# Reading a minibinder's interface with RsfS

The binder covered a surface of the ribosomal silencing factor RsfS from Slackia that ran from a patch of β-sheet, where acidic side chains lay among hydrophobic ones, to a helical region rich in aromatics. Its first helix reached across the sheet to a pair of target tyrosines, and its second rested against the helical region and nearby loops. All structures and binding outcomes here were computed, not measured.

Target sequence: MAQDKGLTSLEKVMIAANAADDKKATDIVIQDVRDLIGVTDYFVIITAQNNRQISAVINAIEDDEIKLAGVKPLHVEGAREGFWSLMDFGDFVVHVFQPEGRDYYRLDEVWNDAPTVPFEPKPNPNAQ

Starting binder, 63 residues: SEERKIKYQKLKALKILAKYLIDNGITIKQVKEAVHEYVKENGGKKVKVDLEEPKKVLKRLRQ

Predicted complex (target, then binder):
Amino acid sequence: MAQDKGLTSLEKVMIAANAADDKKATDIVIQDVRDLIGVTDYFVIITAQNNRQISAVINAIEDDEIKLAGVKPLHVEGAREGFWSLMDFGDFVVHVFQPEGRDYYRLDEVWNDAPTVPFEPKPNPNAQ
Amino acid sequence: SEERKIKYQKLKALKILAKYLIDNGITIKQVKEAVHEYVKENGGKKVKVDLEEPKKVLKRLRQ
């Protein structure tokens, strides 16, 4: 049923970032890692405050990637247990951290040689 | 595909390496260097997803 609609990796990355933003995740950072590692093209690094918000973010990303891009994650790890969850889509990887995990592992600093891709959150209808 | 499986194994190995080093008190600067070297050394090859390589890396960093 999920049929790849041929969106670019960056378009799919923006879908993930927007889905996380819609669920009130913070500190969303997109890193272009194509030239630094041979495992993926982009990291999307996201902060979610607790296990409930982590689940909401992961579910929203899965749903929006299916709906808008026709793709599913290949693997999802750590969502129930950790300060560090991972969604592998192949050409991009989403990292969802609780604040403690974000500060402890500092993954965005590990790859801070990577260019960042600007992300601009959409207006929140409930804030207007 | 076989290429995608290799990339996923590398992703898992990178996560385990970074986590192991940070949990053992290695500075983020040293972790960054170790992770980048691991990527260069293991390009295009299957990697084992275990703690053997992370333990070797830790020993080298502490010497």
């Amino acid at each position: 049923m999920a049929q790849d609609k041929g969106l670019t990796s960056l378009e799919k990355v923006m879908i993930a970032a927007n889905a996380a933003d819609d669920k009130k995740a913070t500190d969303i950072v997109i890193q272009d890692v194509r030239d630094l590692i041979g495992v993926t093209d982009y990291f999307v690094i996201i902060t979610a405050q607790n296990n409930r918000q982590i689940s909401a973010v992961i579910n929203a990303i899965e749903d929006d990637e299916i709906k808008l891009a026709g793709v599913k994650p290949l693997h999802v790890e750590g969502a129930r247990e950790g300060f560090w969850s991972l969604m592998d889509f192949g050409d991009f990887v989403v990292h969802v951290f609780q604040p403690e995990g974000r500060d402890y592992y500092r993954l965005d600093e590990v790859w801070n040689d990577a260019p960042t891709v600007p992300f601009e959150p959409k207006p929140n209808p409930n804030a207007q | 595909s076989e290429e995608r499986k290799i990339k996923y194994q590398k992703l898992k190995a990178l996560k385990i390496l970074a986590k192991y080093l940070i949990d053992n008190g290695i500075t983020i600067k040293q972790v960054k260097e170790a992770v980048h070297e691991y990527v260069k050394e293991n390009g295009g090859k299957k990697v084992k997803v275990d703690l053997e390589e992370p333990k070797k890396v830790l020993k080298r960093l502490r010497q």

## Trial 1: L14I+I22W+I28Y

In the starting binder, I22 lay against target Y104 and Y105, I28 met target R106, and L14 had no steady partner. The variant was predicted to bind less tightly than the start, which remained the working design. It could not be placed with confidence, so crowding by the two rings was only a guess.

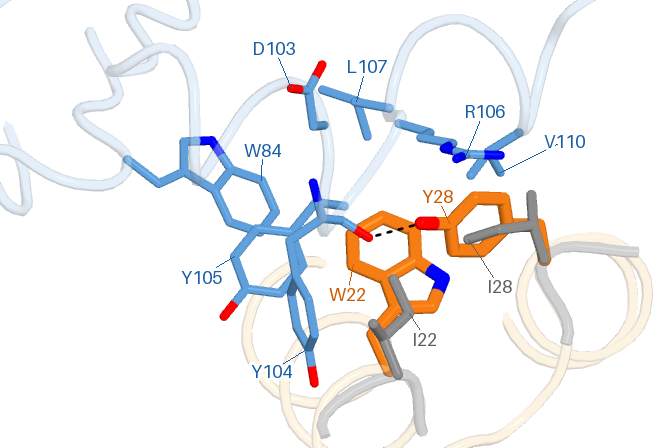
I22W and I28Y near target Y104, Y105 and R106, with old side chains gray, new ones orange and target residues blue. Throughout, dashed lines are the polar contacts of just the one model drawn; the text counts only contacts that most of the models share.

## Trial 2: A18I

A18, on helix 1, made no consistent contact. The predicted outcome of A18I was a large improvement, and it entered the working design. The isoleucine reached target W84, while binder L14 picked up target I37. The larger aliphatic group probably filled space that alanine had left empty.

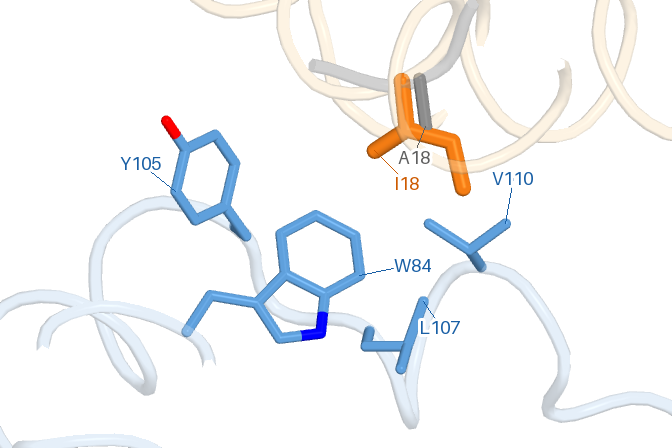
A18I among target W84, Y105, L107 and V110.

## Trial 3: K7I+K19F+D23V

K7 touched target V39, K19 lay along target W84 and Y105 with a hydrogen bond to the latter, and D23 hydrogen-bonded to target Y104. The computed verdict was greatly reduced binding, and the variant was dropped. No reliable pose emerged, but neither F19 nor V23 could have supplied those side-chain hydrogen bonds.

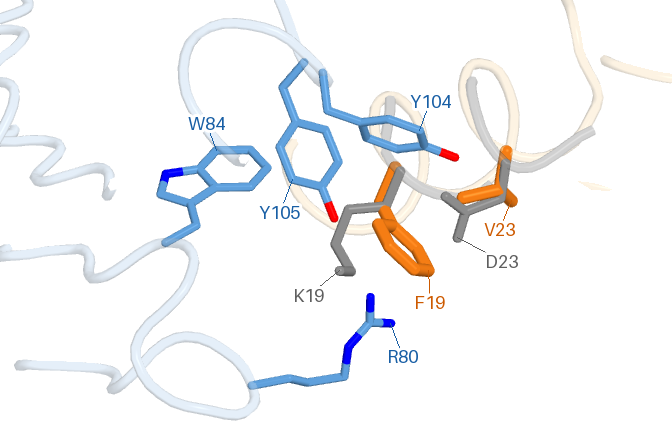
K19F and D23V near target W84, Y104 and Y105.

## Trial 4: K7F+K15A

K7 rested on target V39, and K15 both leaned on target W84 and hydrogen-bonded to its backbone. The pair made predicted binding far weaker and was not kept. The placement was uncertain, though alanine's lack of reach and of an amino group may have contributed.

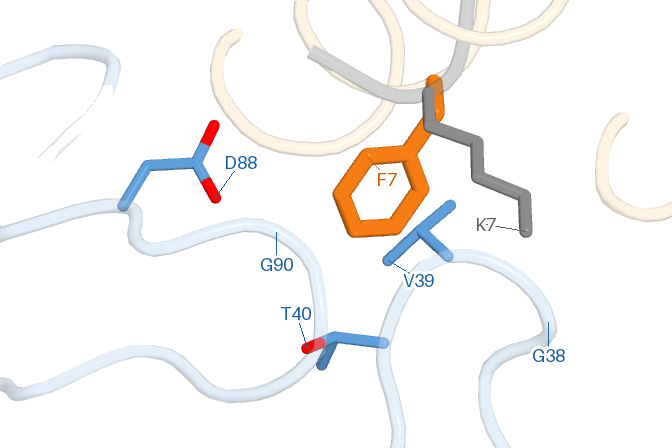
K7F near target G38, V39 and T40, with the variant laid onto the earlier design's pose.

## Trial 5: K5E+Y8W

K5 had no steady partner, whereas Y8 covered target H75, E77 and D88 and hydrogen-bonded to E77. This variant was predicted to bind more tightly and became the working design. W8 covered the same residues without the hydrogen bond, and E5 grazed target H75. The broader indole may have suited the sheet better, but the two substitutions were not tested apart.

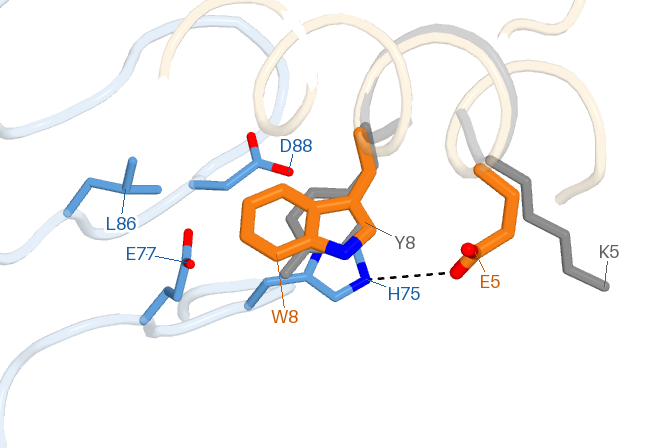
K5E and Y8W beside target H75, E77 and D88.

## Trial 6: R4S+K15F+H36R

R4 touched target L74, and H36 target W111. K15 lay on target W84 and L86, bonded to the W84 backbone and now formed a salt bridge with target E77. The modelled outcome was a loss, and the working design stood. F15 gained target F43 and H95 but gave up its polar links, R36 paired with target D113, and S4 only brushed target L74. Meanwhile binder K32 lost its bridge to D113 and binder I18 left W84, so the new contacts seemed to come at the expense of better ones.

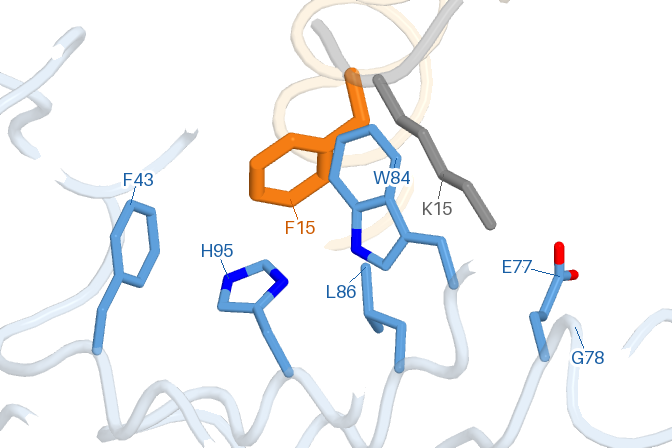
K15F among target F43, E77, W84, L86 and H95.

## Trial 7: W8R+K19W

W8 spanned target H75, E77 and D88, and K19 ran beside target W84 and Y105. The computed verdict was sharply reduced binding, so neither substitution was retained. Arginine might have seemed a natural match for those acids, but without a trustworthy pose the contacts offered no explanation.

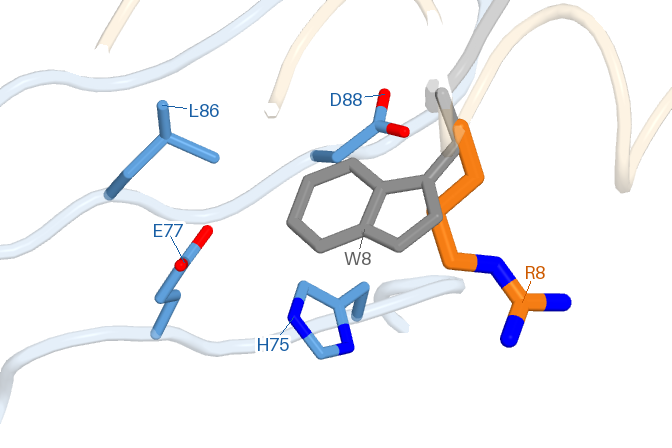
W8R near target H75, E77, L86 and D88.

## Trial 8: K10L+I18Y

K10 contacted target V39, and I18 target W84. The substitutions made predicted binding weaker and were discarded. L10 kept its partner, while Y18 added target Y105, L107 and V110 and bonded to the Y105 backbone. Binder L14 lost target I37 and binder V35 lost target V110, suggesting that the ring disturbed the surrounding fit.

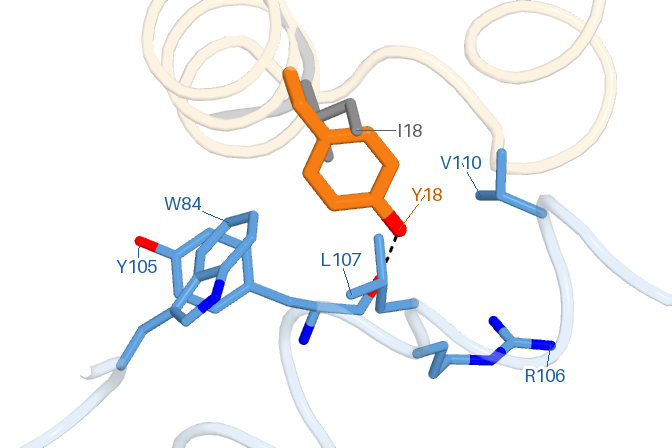
I18Y among target W84, Y105, L107 and V110.

## Trial 9: K15L+K32G+V35L

K15 had polar links to target E77 and W84. On helix 2, K32 lay on target V110, hydrogen-bonded to N112 and bridged to D113, while V35 met target V110 and W111. The complex was predicted to be far less tight, and the working design stayed. L15 touched target W84 and H95, G32 scarcely reached V110, and L35 kept only W111. Losing both lysines' polar links was a likely cost, and glycine may also have loosened the helix.

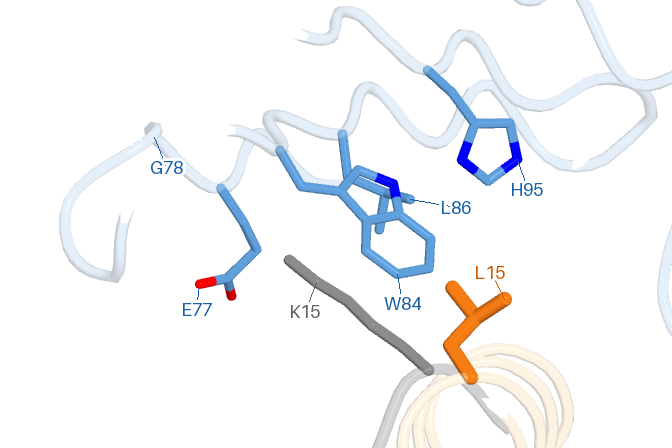
K15L near target E77, W84 and H95.

## Trial 10: W8L+K32H+H36Y

W8 covered target H75, E77 and D88, K32 engaged target V110, N112 and D113, and H36 touched target W111. The predicted outcome was a large loss, and nothing was carried forward. L8 retained only H75, and H32 only a bond to the V110 backbone. Y36 added target L36 and a hydrogen bond to D113, apparently too little to compensate.

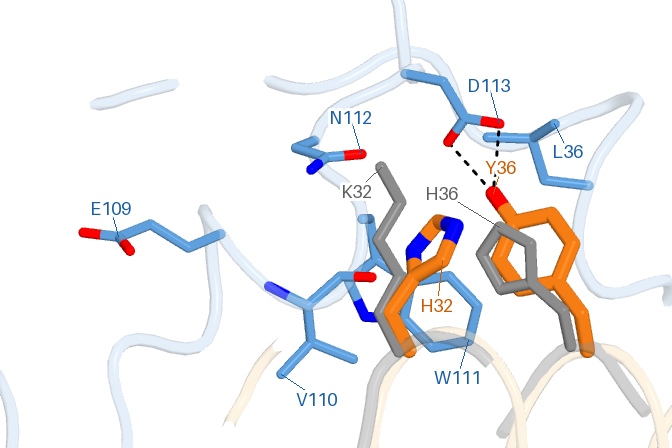
K32H and H36Y near target L36, V110, W111 and D113.

## Trial 11: I18W

I18 sat against target W84. The computed verdict on tryptophan was much reduced binding, so isoleucine stayed. W18 also reached target L107, V110 and W111 and bonded to the Y105 backbone, yet binder W8 lost target E77. As with tyrosine, an oversized ring probably bought local contacts by unsettling the rest of the helix.

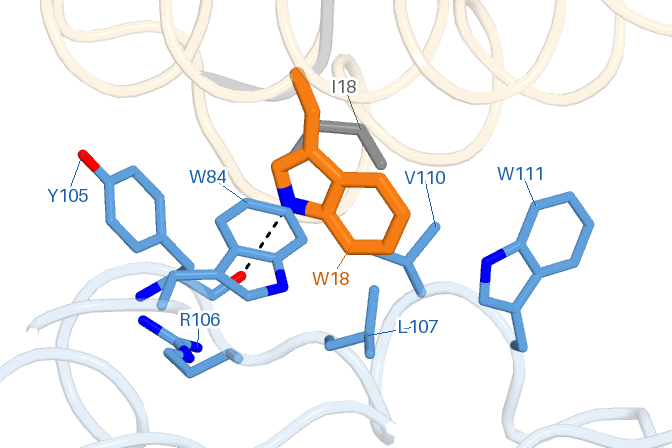
I18W among target W84, L107, V110 and W111.

## Trial 12: I22K+V31A

I22 rested on target Y104 and Y105, and V31 just grazed target V110. The pair made modelled binding weaker and was set aside. K22 kept both tyrosines and added a backbone hydrogen bond to Y104, while A31 fell out of contact. The contacts did not clearly explain the loss, though flexible lysine may have fitted the rings less snugly.

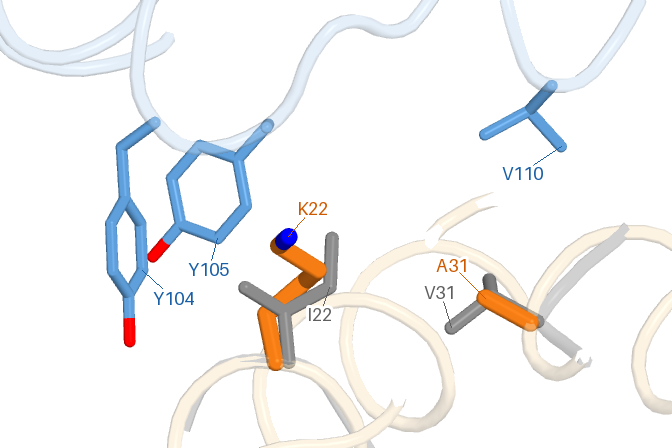
I22K and V31A near target Y104, Y105 and V110.

## Trial 13: I22W+I28F

I22 faced the same tyrosines, and I28 touched target R106 and E109. The variant was predicted to bind far less tightly and was dropped. W22 extended to target R106 and F28 to target V110, but binder K32 lost its bridge to target D113 and binder L14 lost target I37. The added bulk plausibly shifted both helices.

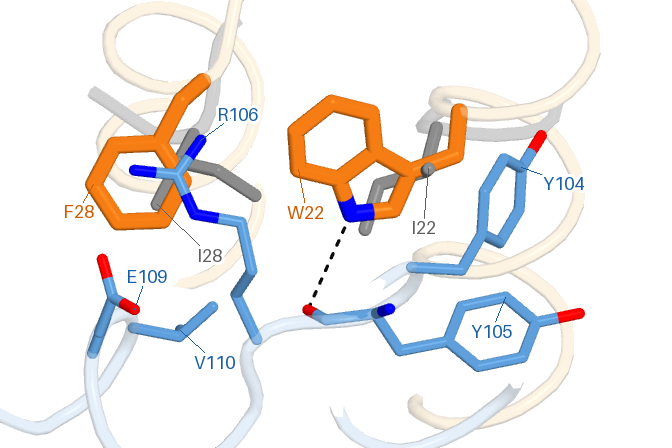
I22W and I28F beside target Y104, Y105, R106 and E109.

## Trial 14: K15L+K32I

K15 and K32 formed salt bridges with target E77 and D113, respectively, along with hydrogen bonds. The computed outcome was a large loss, and both lysines stayed. L15 still lay on target W84 and L86, and I32 on target V110, but their polar links were gone. Hydrophobic contact alone seemed insufficient at one or both sites.

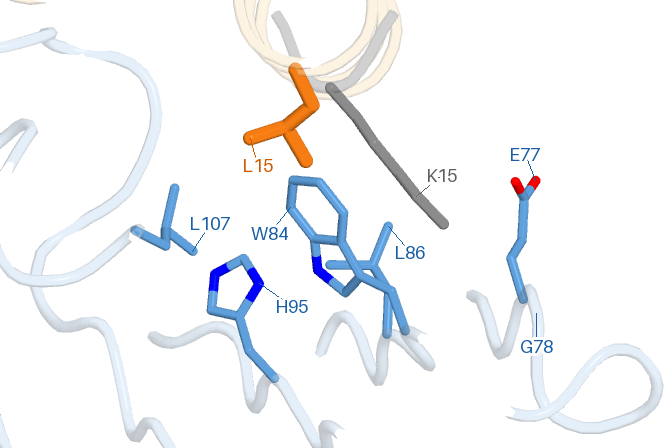
K15L among target E77, W84, L86 and H95.

## Trial 15: R4D+V35A+G43T

R4 touched target L74, V35 met target V110 and W111, and G43 sat in a loop without steady contact. The predicted verdict was improved binding, and all three substitutions joined the working design. D4 kept L74, A35 kept only W111, and T43 found no partner, while binder L14 moved from target I37 to W111. No contact clearly explained the gain, although aspartate often stabilizes the start of a helix.

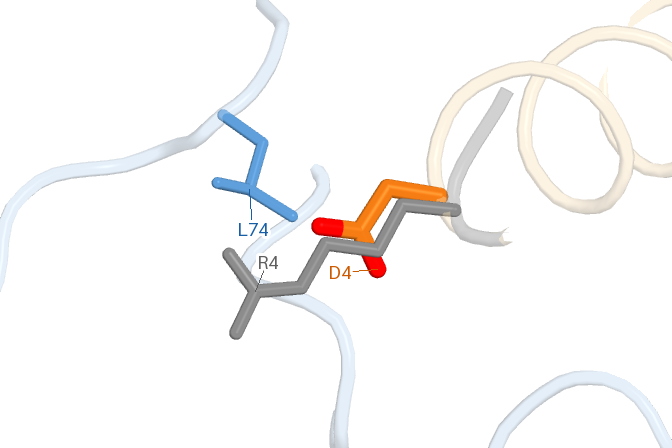
R4D beside target L74.

## Trial 16: I6K+H36K

I6 had no steady partner, while H36 lay against target L36 and W111 and bonded to the target V110 backbone. The pair made predicted binding little different and was not adopted. K6 remained free, and K36 exchanged the histidine's contacts for a salt bridge with target D113, perhaps an even trade.

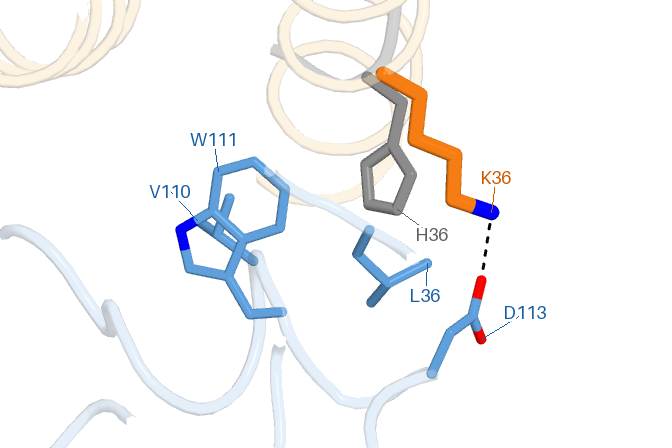
H36K near target L36, V110, W111 and D113.

## Trial 17: K12V

K12 leaned on target E77. The variant was predicted to bind about as tightly as the working design, which was retained. V12 made no steady contact, implying that the lysine's touch had contributed little.

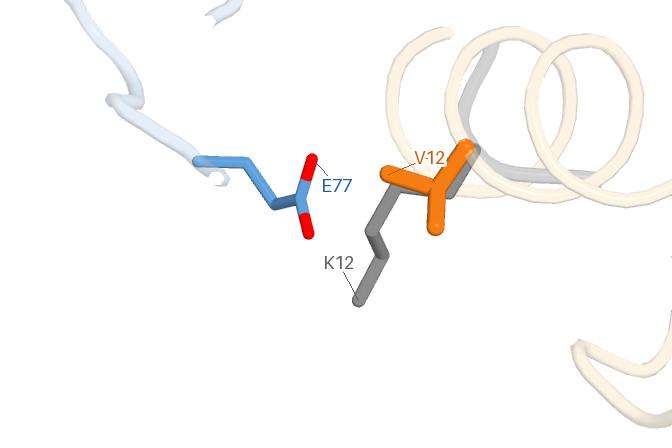
K12V beside target E77.

## Trial 18: E5L+I22M+I28W

E5 now hydrogen-bonded to target H75, I22 lay on target Y104 and Y105, and I28 met target R106. The modelled outcome was a loss, and the variant was discarded. L5 left H75, M22 kept the tyrosines, and W28 added target E109 and V110 and a bond to the Y105 backbone. Binder K32 again lost its bridge to target D113, so either bulk at 28 or the missing H75 bond could have mattered.

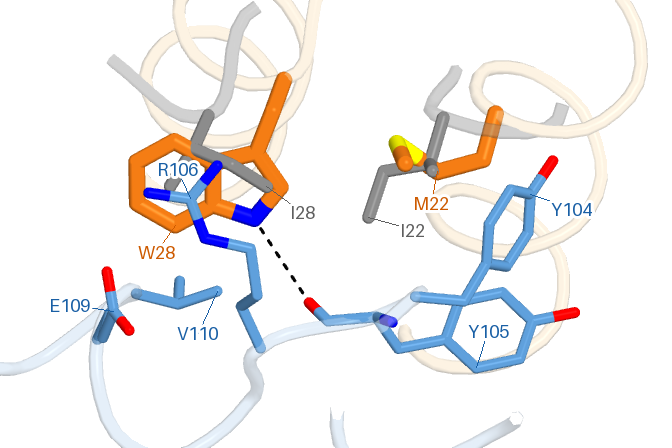
I22M and I28W near target Y104, Y105, R106 and V110.

## The best design and what RsfS wanted

The best design carried R4D+K5E+Y8W+A18I+V35A+G43T. Its interface was modelled with confidence, and its predicted binding was far better than the start's.

Best sequence: SEEDEIKWQKLKALKILIKYLIDNGITIKQVKEAAHEYVKENTGKKVKVDLEEPKKVLKRLRQ

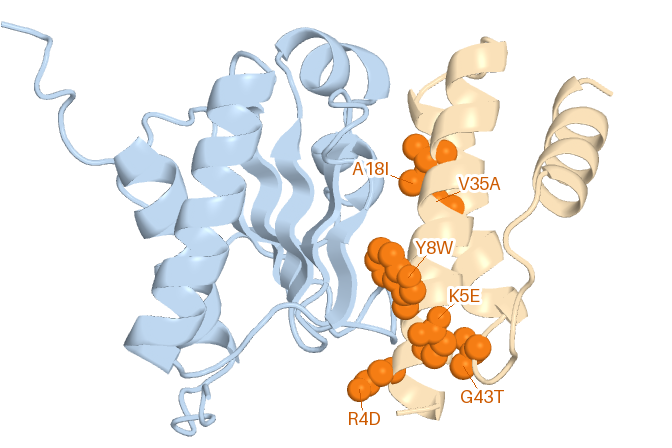
The whole complex, with the target pale blue, the binder pale orange and side chains that differ from the start as orange spheres.

On helix 1, the predictions favored a medium-sized aliphatic residue at 18 against target W84. This was the clearest lesson, since single substitutions put isoleucine far above both alanine and tryptophan. Combined substitutions pointed less directly to a broad aromatic at 8 over target H75, E77 and D88, lysine at 15 reaching the target W84 backbone, and isoleucine at 22 on target Y104 and Y105. Variants that replaced binder K7, K19 or D23 all fared badly, though none isolated the cause.

On helix 2, the predictions favored isoleucine at 28 beside target R106 and lysine at 32 engaging target N112 and D113. Alanine sufficed at 35 against target W111, and either histidine or lysine served at 36.

The changes to avoid, by these predictions, were aromatic rings at binder positions 18, 22 and 28 and removal of the lysines at 15 and 32. Bigger side chains often gained contacts locally while others were lost elsewhere, and the models preferred those that filled the available space and left the polar links intact.